Reading substitutions in a minibinder against a Bosea DUF3558 protein

The target is a DUF3558 domain-containing protein from Bosea.

Target sequence: MRKLMLPVLATILLAASSGRLAAQGADNPTCKLFTQNEAAAYVGASVGNAESGLLPGSSACSWSGEGADNKMSISVFPAGNALQLKNWGFESWEGFRSLPNIGAKAYVARTPVMEIMGKKMGGEWQSGAIVGNDYVAVGLKGPKANADAAVALLKEAIKRRQ

Starting binder: MDVLKNPSLAHGIEIAATQAKDYELTIEEARELAEKYVEAMKITENAEEFIDEVVKVFKDYKQ

Structure prediction before any mutation:
Amino acid sequence: MRKLMLPVLATILLAASSGRLAAQGADNPTCKLFTQNEAAAYVGASVGNAESGLLPGSSACSWSGEGADNKMSISVFPAGNALQLKNWGFESWEGFRSLPNIGAKAYVARTPVMEIMGKKMGGEWQSGAIVGNDYVAVGLKGPKANADAAVALLKEAIKRRQ
Amino acid sequence: MDVLKNPSLAHGIEIAATQAKDYELTIEEARELAEKYVEAMKITENAEEFIDEVVKVFKDYKQ
């Protein structure tokens, strides 16, 4: 035991250099669906590396720019009983459209702008659908974010997740 | 009830906790944000569980 100090230290340093969130979870297949450059193109601004969502075992992935105003997110959940759920809230959101040709409960809408201690957050274009056994959802914020861009992103995410 | 088994609520929890991270909120601000998401998503059952889960996920991240 006393002669293993160097290997343990080297292992810790390698883990630290590769990013703690990525080292915590298994490979997140959602983060492999798009490149950083593709995410930047959807956002219309520079974004960082793919990062797994914060839930343990998350199937969500995001690419965020500096500040909080530039972001792309993709989530792929098991649909479960989602078709049987009433009221998802988004039908009252800005720009809501139903997208029946894409999948069950498919939609696009903009989340409400929320103000917390003088900080304005929200106002993200979200699009989601139940496709087969999956709930696929995307979010987009930035200079190129709009309803049509979010829908295009949703369609591409649905296609690539297979 | 386990709110994480509802995909819409799990998605909302991910969004809220991630916004708390992105805007560098305090725990108290993250709770207020979660309350606003309860209102925006029209969560009528499991609202307290949703809020508690957002805060828990964000606390765990800040560790």
């Amino acid at each position: 035991m006393r002669k293993l100090m160097l290997p343990v230290l080297a292992t810790i340093l390698l883990a630290a250099s590769s990013g703690r969130l990525a080292a915590q979870g298994a490979d997140n297949p959602t983060c492999k669906l798009f490149t950083q450059n593709e995410a930047a193109a959807y956002v219309g601004a520079s974004v960082g590396n793919a990062e797994s969502g914060l839930l343990p075992g998350s199937s969500a992935c995001s690419w965020s720019g500096e500040g909080a105003d530039n972001k792309m997110s993709i989530s792929v959940f098991p649909a479960g009983n989602a078709l049987q759920l009433k009221n998802w809230g988004f039908e009252s959101w800005e720009g809501f459209r139903s997208l029946p040709n894409i999948g069950a409960k498919a939609y696009v809408a903009r989340t409400p702008v929320m103000e917390i201690m003088g900080k304005k957050m929200g106002g993200e274009w979200q699009s989601g659908a139940i496709v087969g056994n999956d709930y696929v959802a995307v979010g987009l914020k930035g200079p190129k974010a709009n309803a049509d861009a979010a829908v295009a992103l949703l369609k591409e995410a649905i296609k690539r997740r297979q | 009830m386990d709110v994480l088994k509802n995909p819409s609520l799990a998605h909302g929890i991910e969004i809220a906790a991630t916004q708390a991270k992105d805007y560098e909120l305090t725990i108290e601000e993250a709770r207020e944000l979660a309350e606003k998401y309860v209102e925006a998503m029209k969560i009528t059952e499991n609202a307290e569980e949703f809020i508690d889960e957002v805060v828990k996920v964000f606390k765990d991240y800040k560790q």

All structures and binding outcomes here are computed predictions rather than measurements.

Problem: Might the binder variant L33N/K36R be expected to bind more poorly than the parent, meaning the best design so far?

Solution: Yes, poorer binding is expected. On helix 2, N33 still meets target I116 and M121, while R36 keeps I116 but loses M114. Putting a polar amide against these oily side chains plausibly costs something, though the two substitutions cannot be separated.

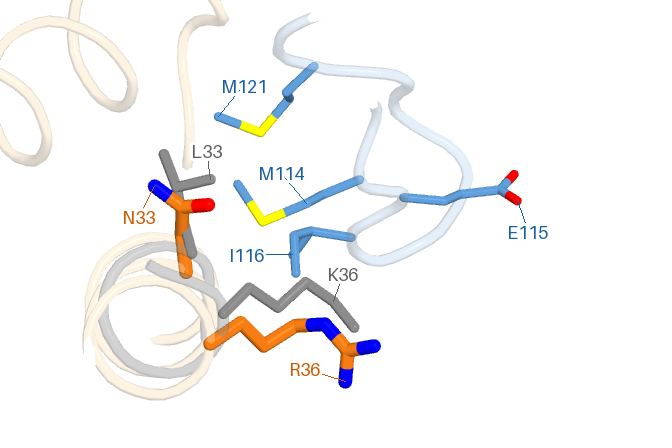
L33N/K36R beside target M114, E115, I116 and M121, with old side chains gray, new ones orange and target residues blue. Dashes in these pictures mark polar contacts in a single prediction; the discussion ignores those that don't recur across predictions.

Problem: How would L25I change the interaction with the target?

Solution: It likely wouldn't change its strength. This loop residue trades contact with target M121 for contact with K119, whose long hydrocarbon stem may serve as a comparable partner. The parent is kept.

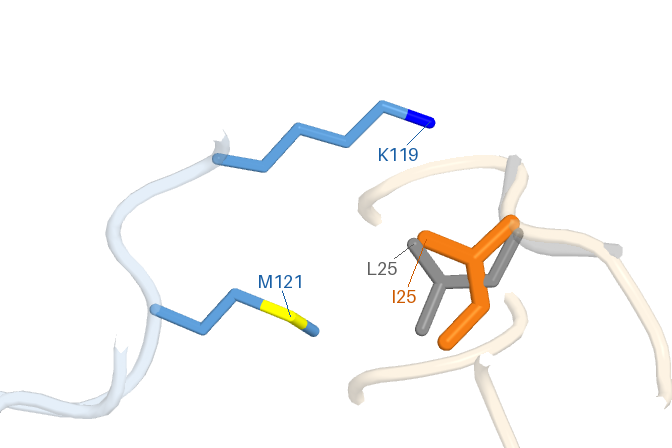
L25I with target K119 and M121.

Problem: Would you expect D2S/S8K to destabilise the binder–target complex?

Solution: Yes, the complex is likely destabilised, and greatly. Loop position 2 has no steady target contact either way. S8, on helix 1, rests against target W88, whereas K8 finds no lasting partner and the binder docks differently. Lysine may be too long for this spot.

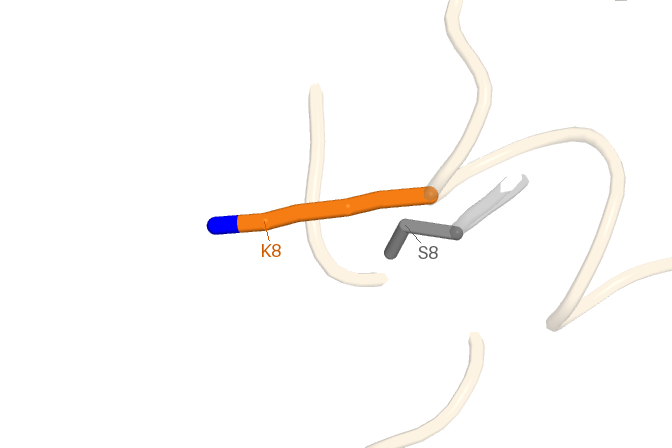
S8K with the designs superimposed and no target residue near enough to draw.

Problem: Might the L25W variant be expected to bind more poorly?

Solution: Yes, it should bind less well. Tryptophan keeps target M121 and adds I116 and M117, but binder Y23 loses its hydrogen bond to target K141, and binder D22 comes near the like-charged target E51. The bulky ring seems to disturb its surroundings, which would explain why more local contact does not help.

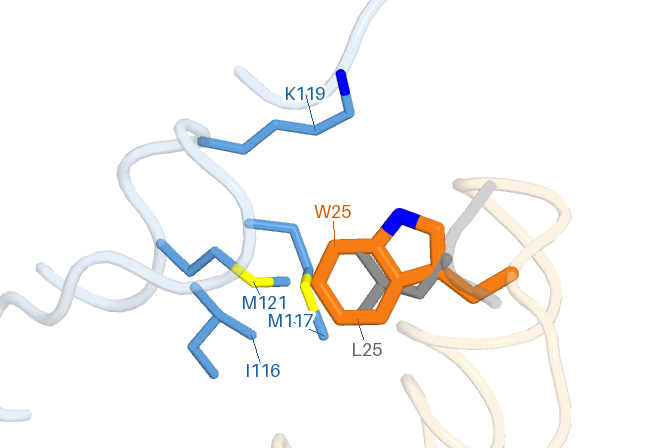
L25W with target I116, M117, K119 and M121.

Problem: How would N6F/K36V change the interaction?

Solution: It is predicted to weaken it sharply. Loop residue N6 lies against target L85, a contact F6 fails to hold. The shorter V36 reaches target I116 but no longer M114. The binder shifts, and either substitution could be responsible.

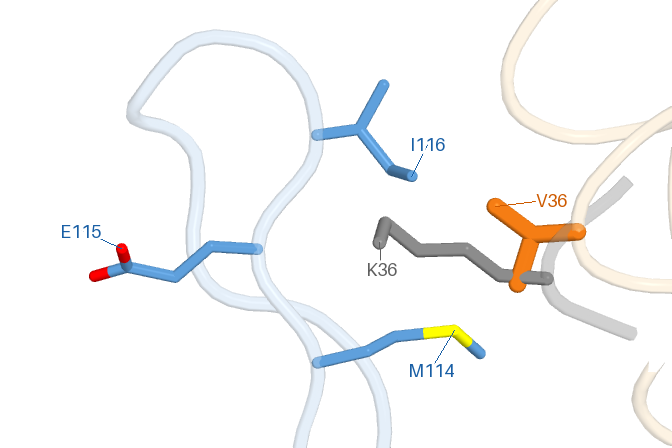
K36V with target M114, E115 and I116.

Problem: Would you expect L33R to destabilise the complex?

Solution: Yes, the complex is likely less stable. Leucine touches target I116 and M121; arginine touches M114 and M121 as the binder shifts, and binder P7 leaves target A79 and Y135. Made alone, this substitution suggests that a long, charged side chain suits the hydrophobic patch poorly.

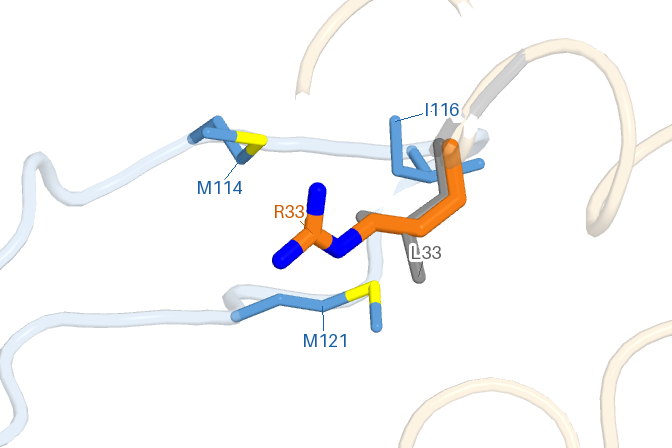
L33R with target M114, I116 and M121.

Problem: Might the S8K/E24G variant be expected to bind more poorly?

Solution: Yes, much poorer binding is expected. Position 8 again loses target W88, and glycine removes the loop's faint contact between E24 and target K119. The binder settles in another arrangement. S8K is common to this round and D2S/S8K, making it the likelier cause, though it is never tested alone.

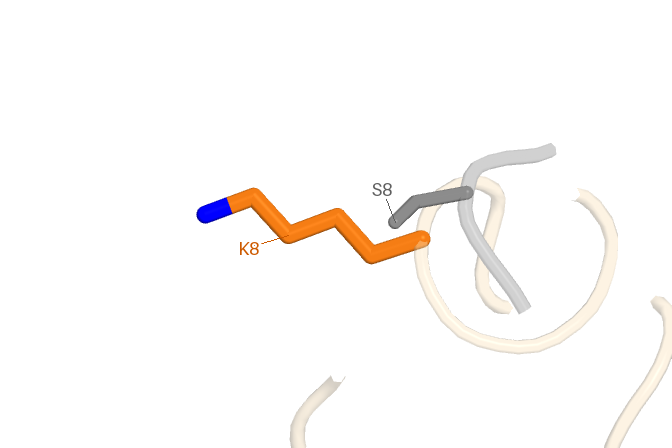
S8K with the designs overlaid and no target residue in drawing range.

Problem: How would D22P change the interaction?

Solution: It would likely weaken it severely. D22, on helix 1, forms a salt bridge with target K71; P22 holds no contact, and the binding mode changes. Proline removes both the charge and a backbone hydrogen-bond donor, so the lost bridge and a distorted helix are both plausible causes.

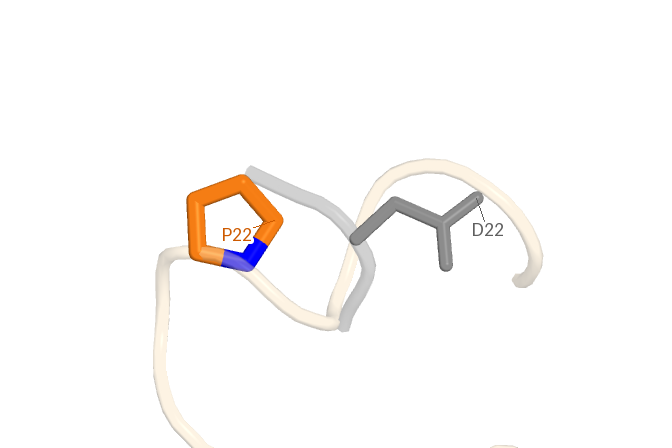
D22P with the designs superimposed and no target residue close enough to show.

Problem: Would you expect L33I/M41E to destabilise the complex?

Solution: Yes, the model indicates a less stable complex. I33 retains target I116 but loses M121. On helix 2, M41 lies against target W93, whereas E41 hydrogen-bonds to target N87 in a shifted complex. That bond may not repay the lost nonpolar packing, but neither substitution is isolated.

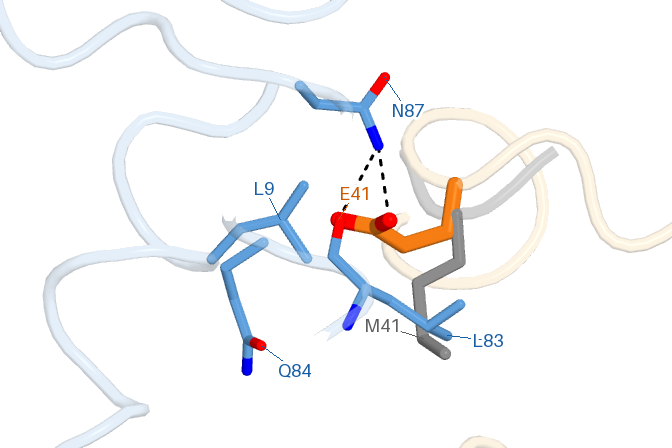
M41E with target L9, L83, Q84 and N87, the designs superimposed.

Problem: Might the T18I/Y61Q variant be expected to bind more poorly?

Solution: No; binding should be similar. On helix 1, T18 only grazes target L54 and K71, while I18 settles against L54. On helix 3, Q61 touches that leucine just as tyrosine does, but binder K21 loses contact with it. These small changes may cancel, and the parent stays.

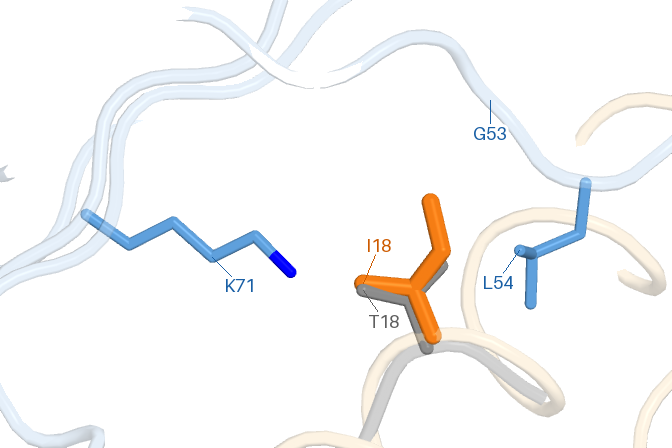
T18I with target G53, L54 and K71.

Problem: How would K5G/D60G change the interaction?

Solution: It is predicted to strengthen it. Neither position 5, in the opening loop, nor position 60, in helix 3, holds a target contact before or after. Elsewhere, binder H11 gains target Q126 and binder Q19 gains target M121. Glycine's flexibility might let the binder settle more closely, but the contacts reveal no direct cause. Both substitutions enter the parent.

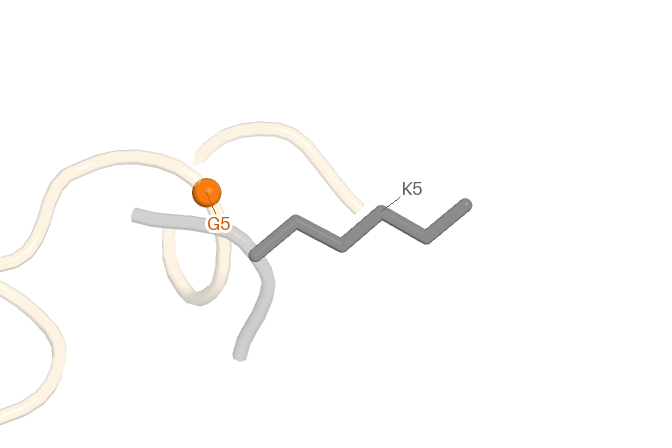
K5G, with no target residue near enough to draw.

Problem: Would you expect L33K/Y61W to destabilise the complex?

Solution: Yes, it is likely far less stable. In the current parent, L33 spans target M114, I116 and M121; lysine keeps only M121. W61 still touches target L54. The result agrees with L33R in suggesting that charge is unwelcome at position 33, although tryptophan may contribute.

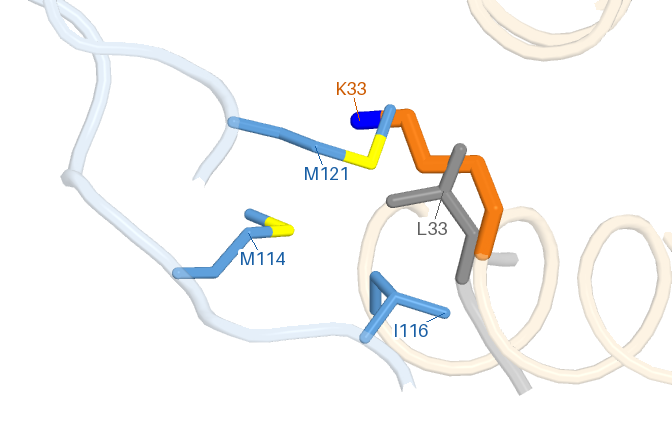
L33K with target M114, I116 and M121.

Problem: Might the Y37F variant be expected to bind more poorly?

Solution: Yes, far poorer binding is expected. Y37, on helix 2, presses against target M114, which phenylalanine merely brushes, and binder P7 loses target A79, A82 and Y135. Only a hydroxyl is removed, so it may help position the ring or the helices. No hydrogen bond from it to the target explains so large an effect.

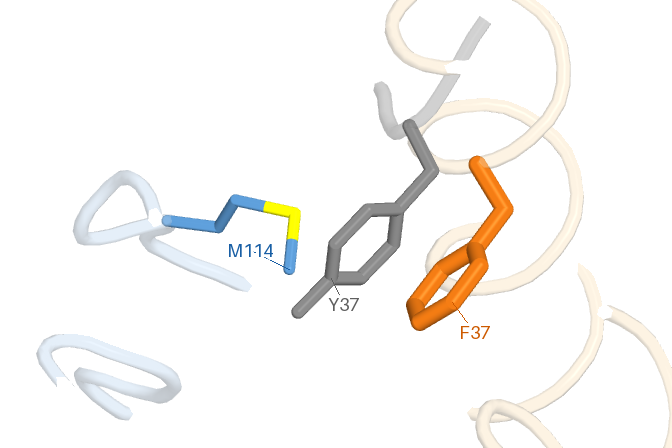
Y37F with target M114.

Problem: How would H11D/E32Y change the interaction?

Solution: It would likely weaken it drastically. In the parent, H11 on helix 1 nestles among target F77, Q126, Y135 and A137 and hydrogen-bonds to Y135, while E32 on helix 2 touches target I116. The variant cannot be placed reliably, so its contacts are unknown. A charged aspartate seems ill suited to histidine's partly aromatic site, but E32Y may share the blame.

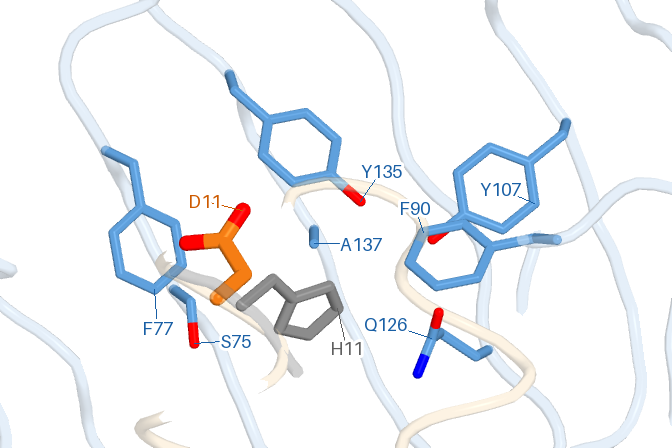
H11D laid onto the parent complex, with target S75, F77, F90, Y107, Q126, Y135 and A137.

Problem: Would you expect N6F/K21L to destabilise the complex?

Solution: Yes, a large loss of stability is predicted. F6 scarcely reaches target L85. On helix 1, L21 preserves lysine's contact with target L54 but cannot make its salt bridge to target E51, and the binder shifts. Both N6F variants fare badly, so the lost bridge need not be the whole explanation.

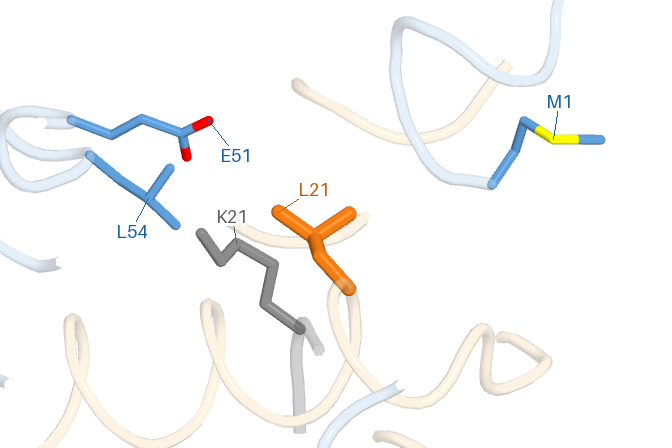
K21L with target M1, E51 and L54.

Problem: Might the L4F/L33V variant be expected to bind more poorly?

Solution: No; binding should be about the same. F4, in the opening loop, rests on target L55 as leucine does. V33 gives up target M121 but keeps M114 and I116, and binder Y37 gains target W93 and P112. Both substitutions preserve hydrophobic character, which may explain the tolerance. The parent is unchanged.

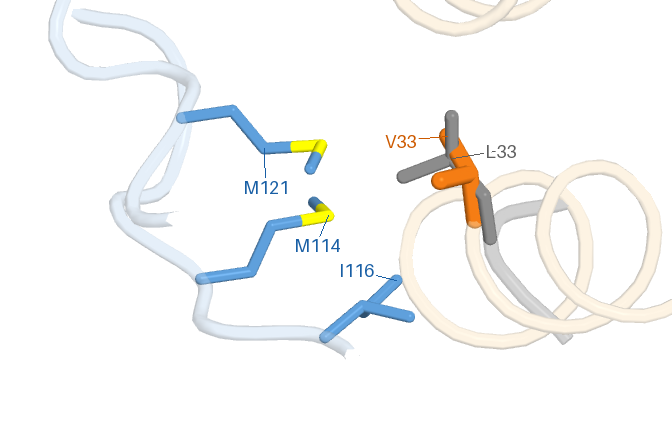
L33V with target M114, I116 and M121.

Problem: How would E39K change the interaction?

Solution: It is expected to strengthen it. Position 39, on helix 2, has no steady target contact with either charge. Binder Y37 gains target W93 and P112, while binder E14 loses target G53 and A60. The benefit is presumably indirect, and its cause is unclear, since L4F/L33V gives the same Y37 contacts without improvement. E39K joins the parent.

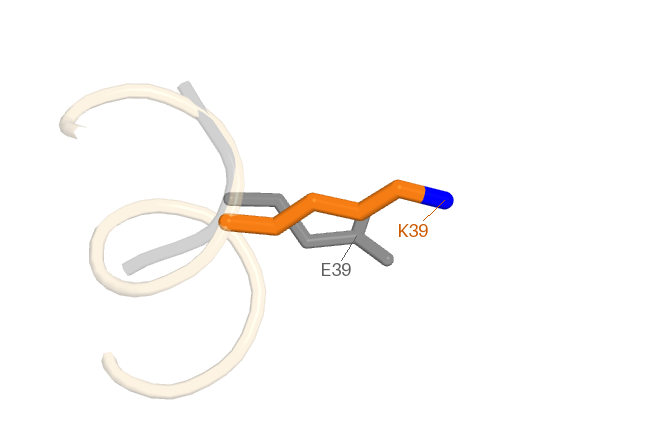
E39K, with no target residue close enough to show.

Problem: Would you expect V54A in the binder to destabilise the complex?

Solution: No, complex stability likely stays the same. This helix 3 position has no lasting target contact as valine or alanine. Binder I13 loses target L55, apparently at little cost, and the substitution is not retained.

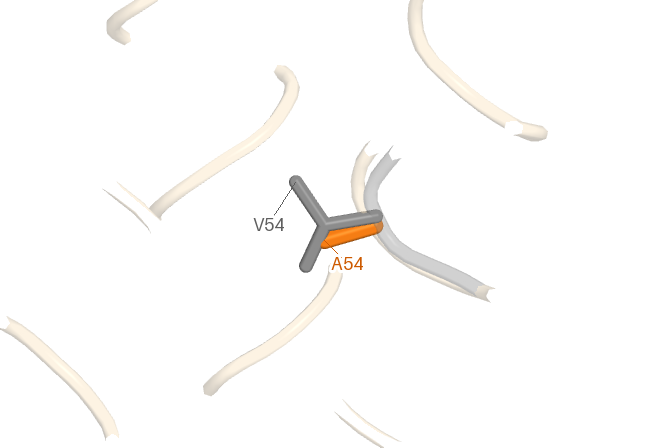
Binder V54A, with no target residue in drawing range.

The best design overall is K5G/E39K/D60G, predicted to bind far better than the start, with a confidently modelled interface.

Final binder: MDVLGNPSLAHGIEIAATQAKDYELTIEEARELAEKYVKAMKITENAEEFIDEVVKVFKGYKQ

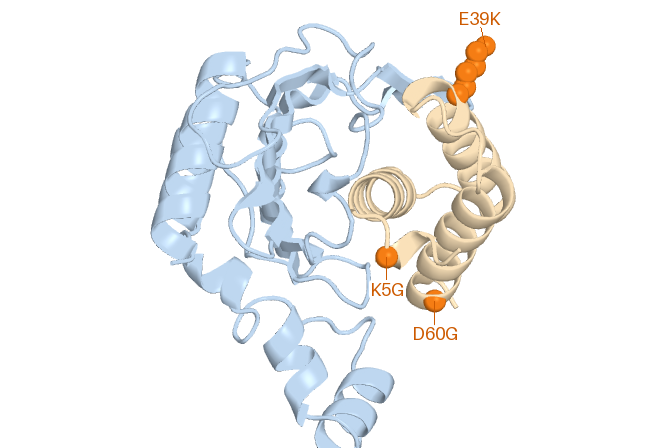
The final complex, with the target pale blue, the binder pale orange and side chains differing from the start as orange spheres.

Along helix 1, the predictions favor a small residue such as S8 beside target W88, H11 against target F77 and Y135, and the complementary charges of K21 and D22 facing target E51 and K71. Binder P7 sits against target A79, A82 and Y135, contacts that many poorer variants partly lose. Binder Y23 supplies a ring against target M121 and a hydrogen bond to target K141.

Along helix 2, they favor a compact hydrophobic residue at 33 for target M114, I116 and M121, tyrosine at 37, and probably the long side chains of K36 and M41 to reach target M114 and W93. Loop position 25 accepts leucine or isoleucine. The retained improvements all lie outside direct contact, so such positions also deserve attention.

The clearest substitutions to avoid are D22P, L25W, L33R and Y37F, each predicted to weaken binding on its own. N6F, S8K, H11D and other polar residues at 33 are also suspect, though that evidence comes only from paired substitutions.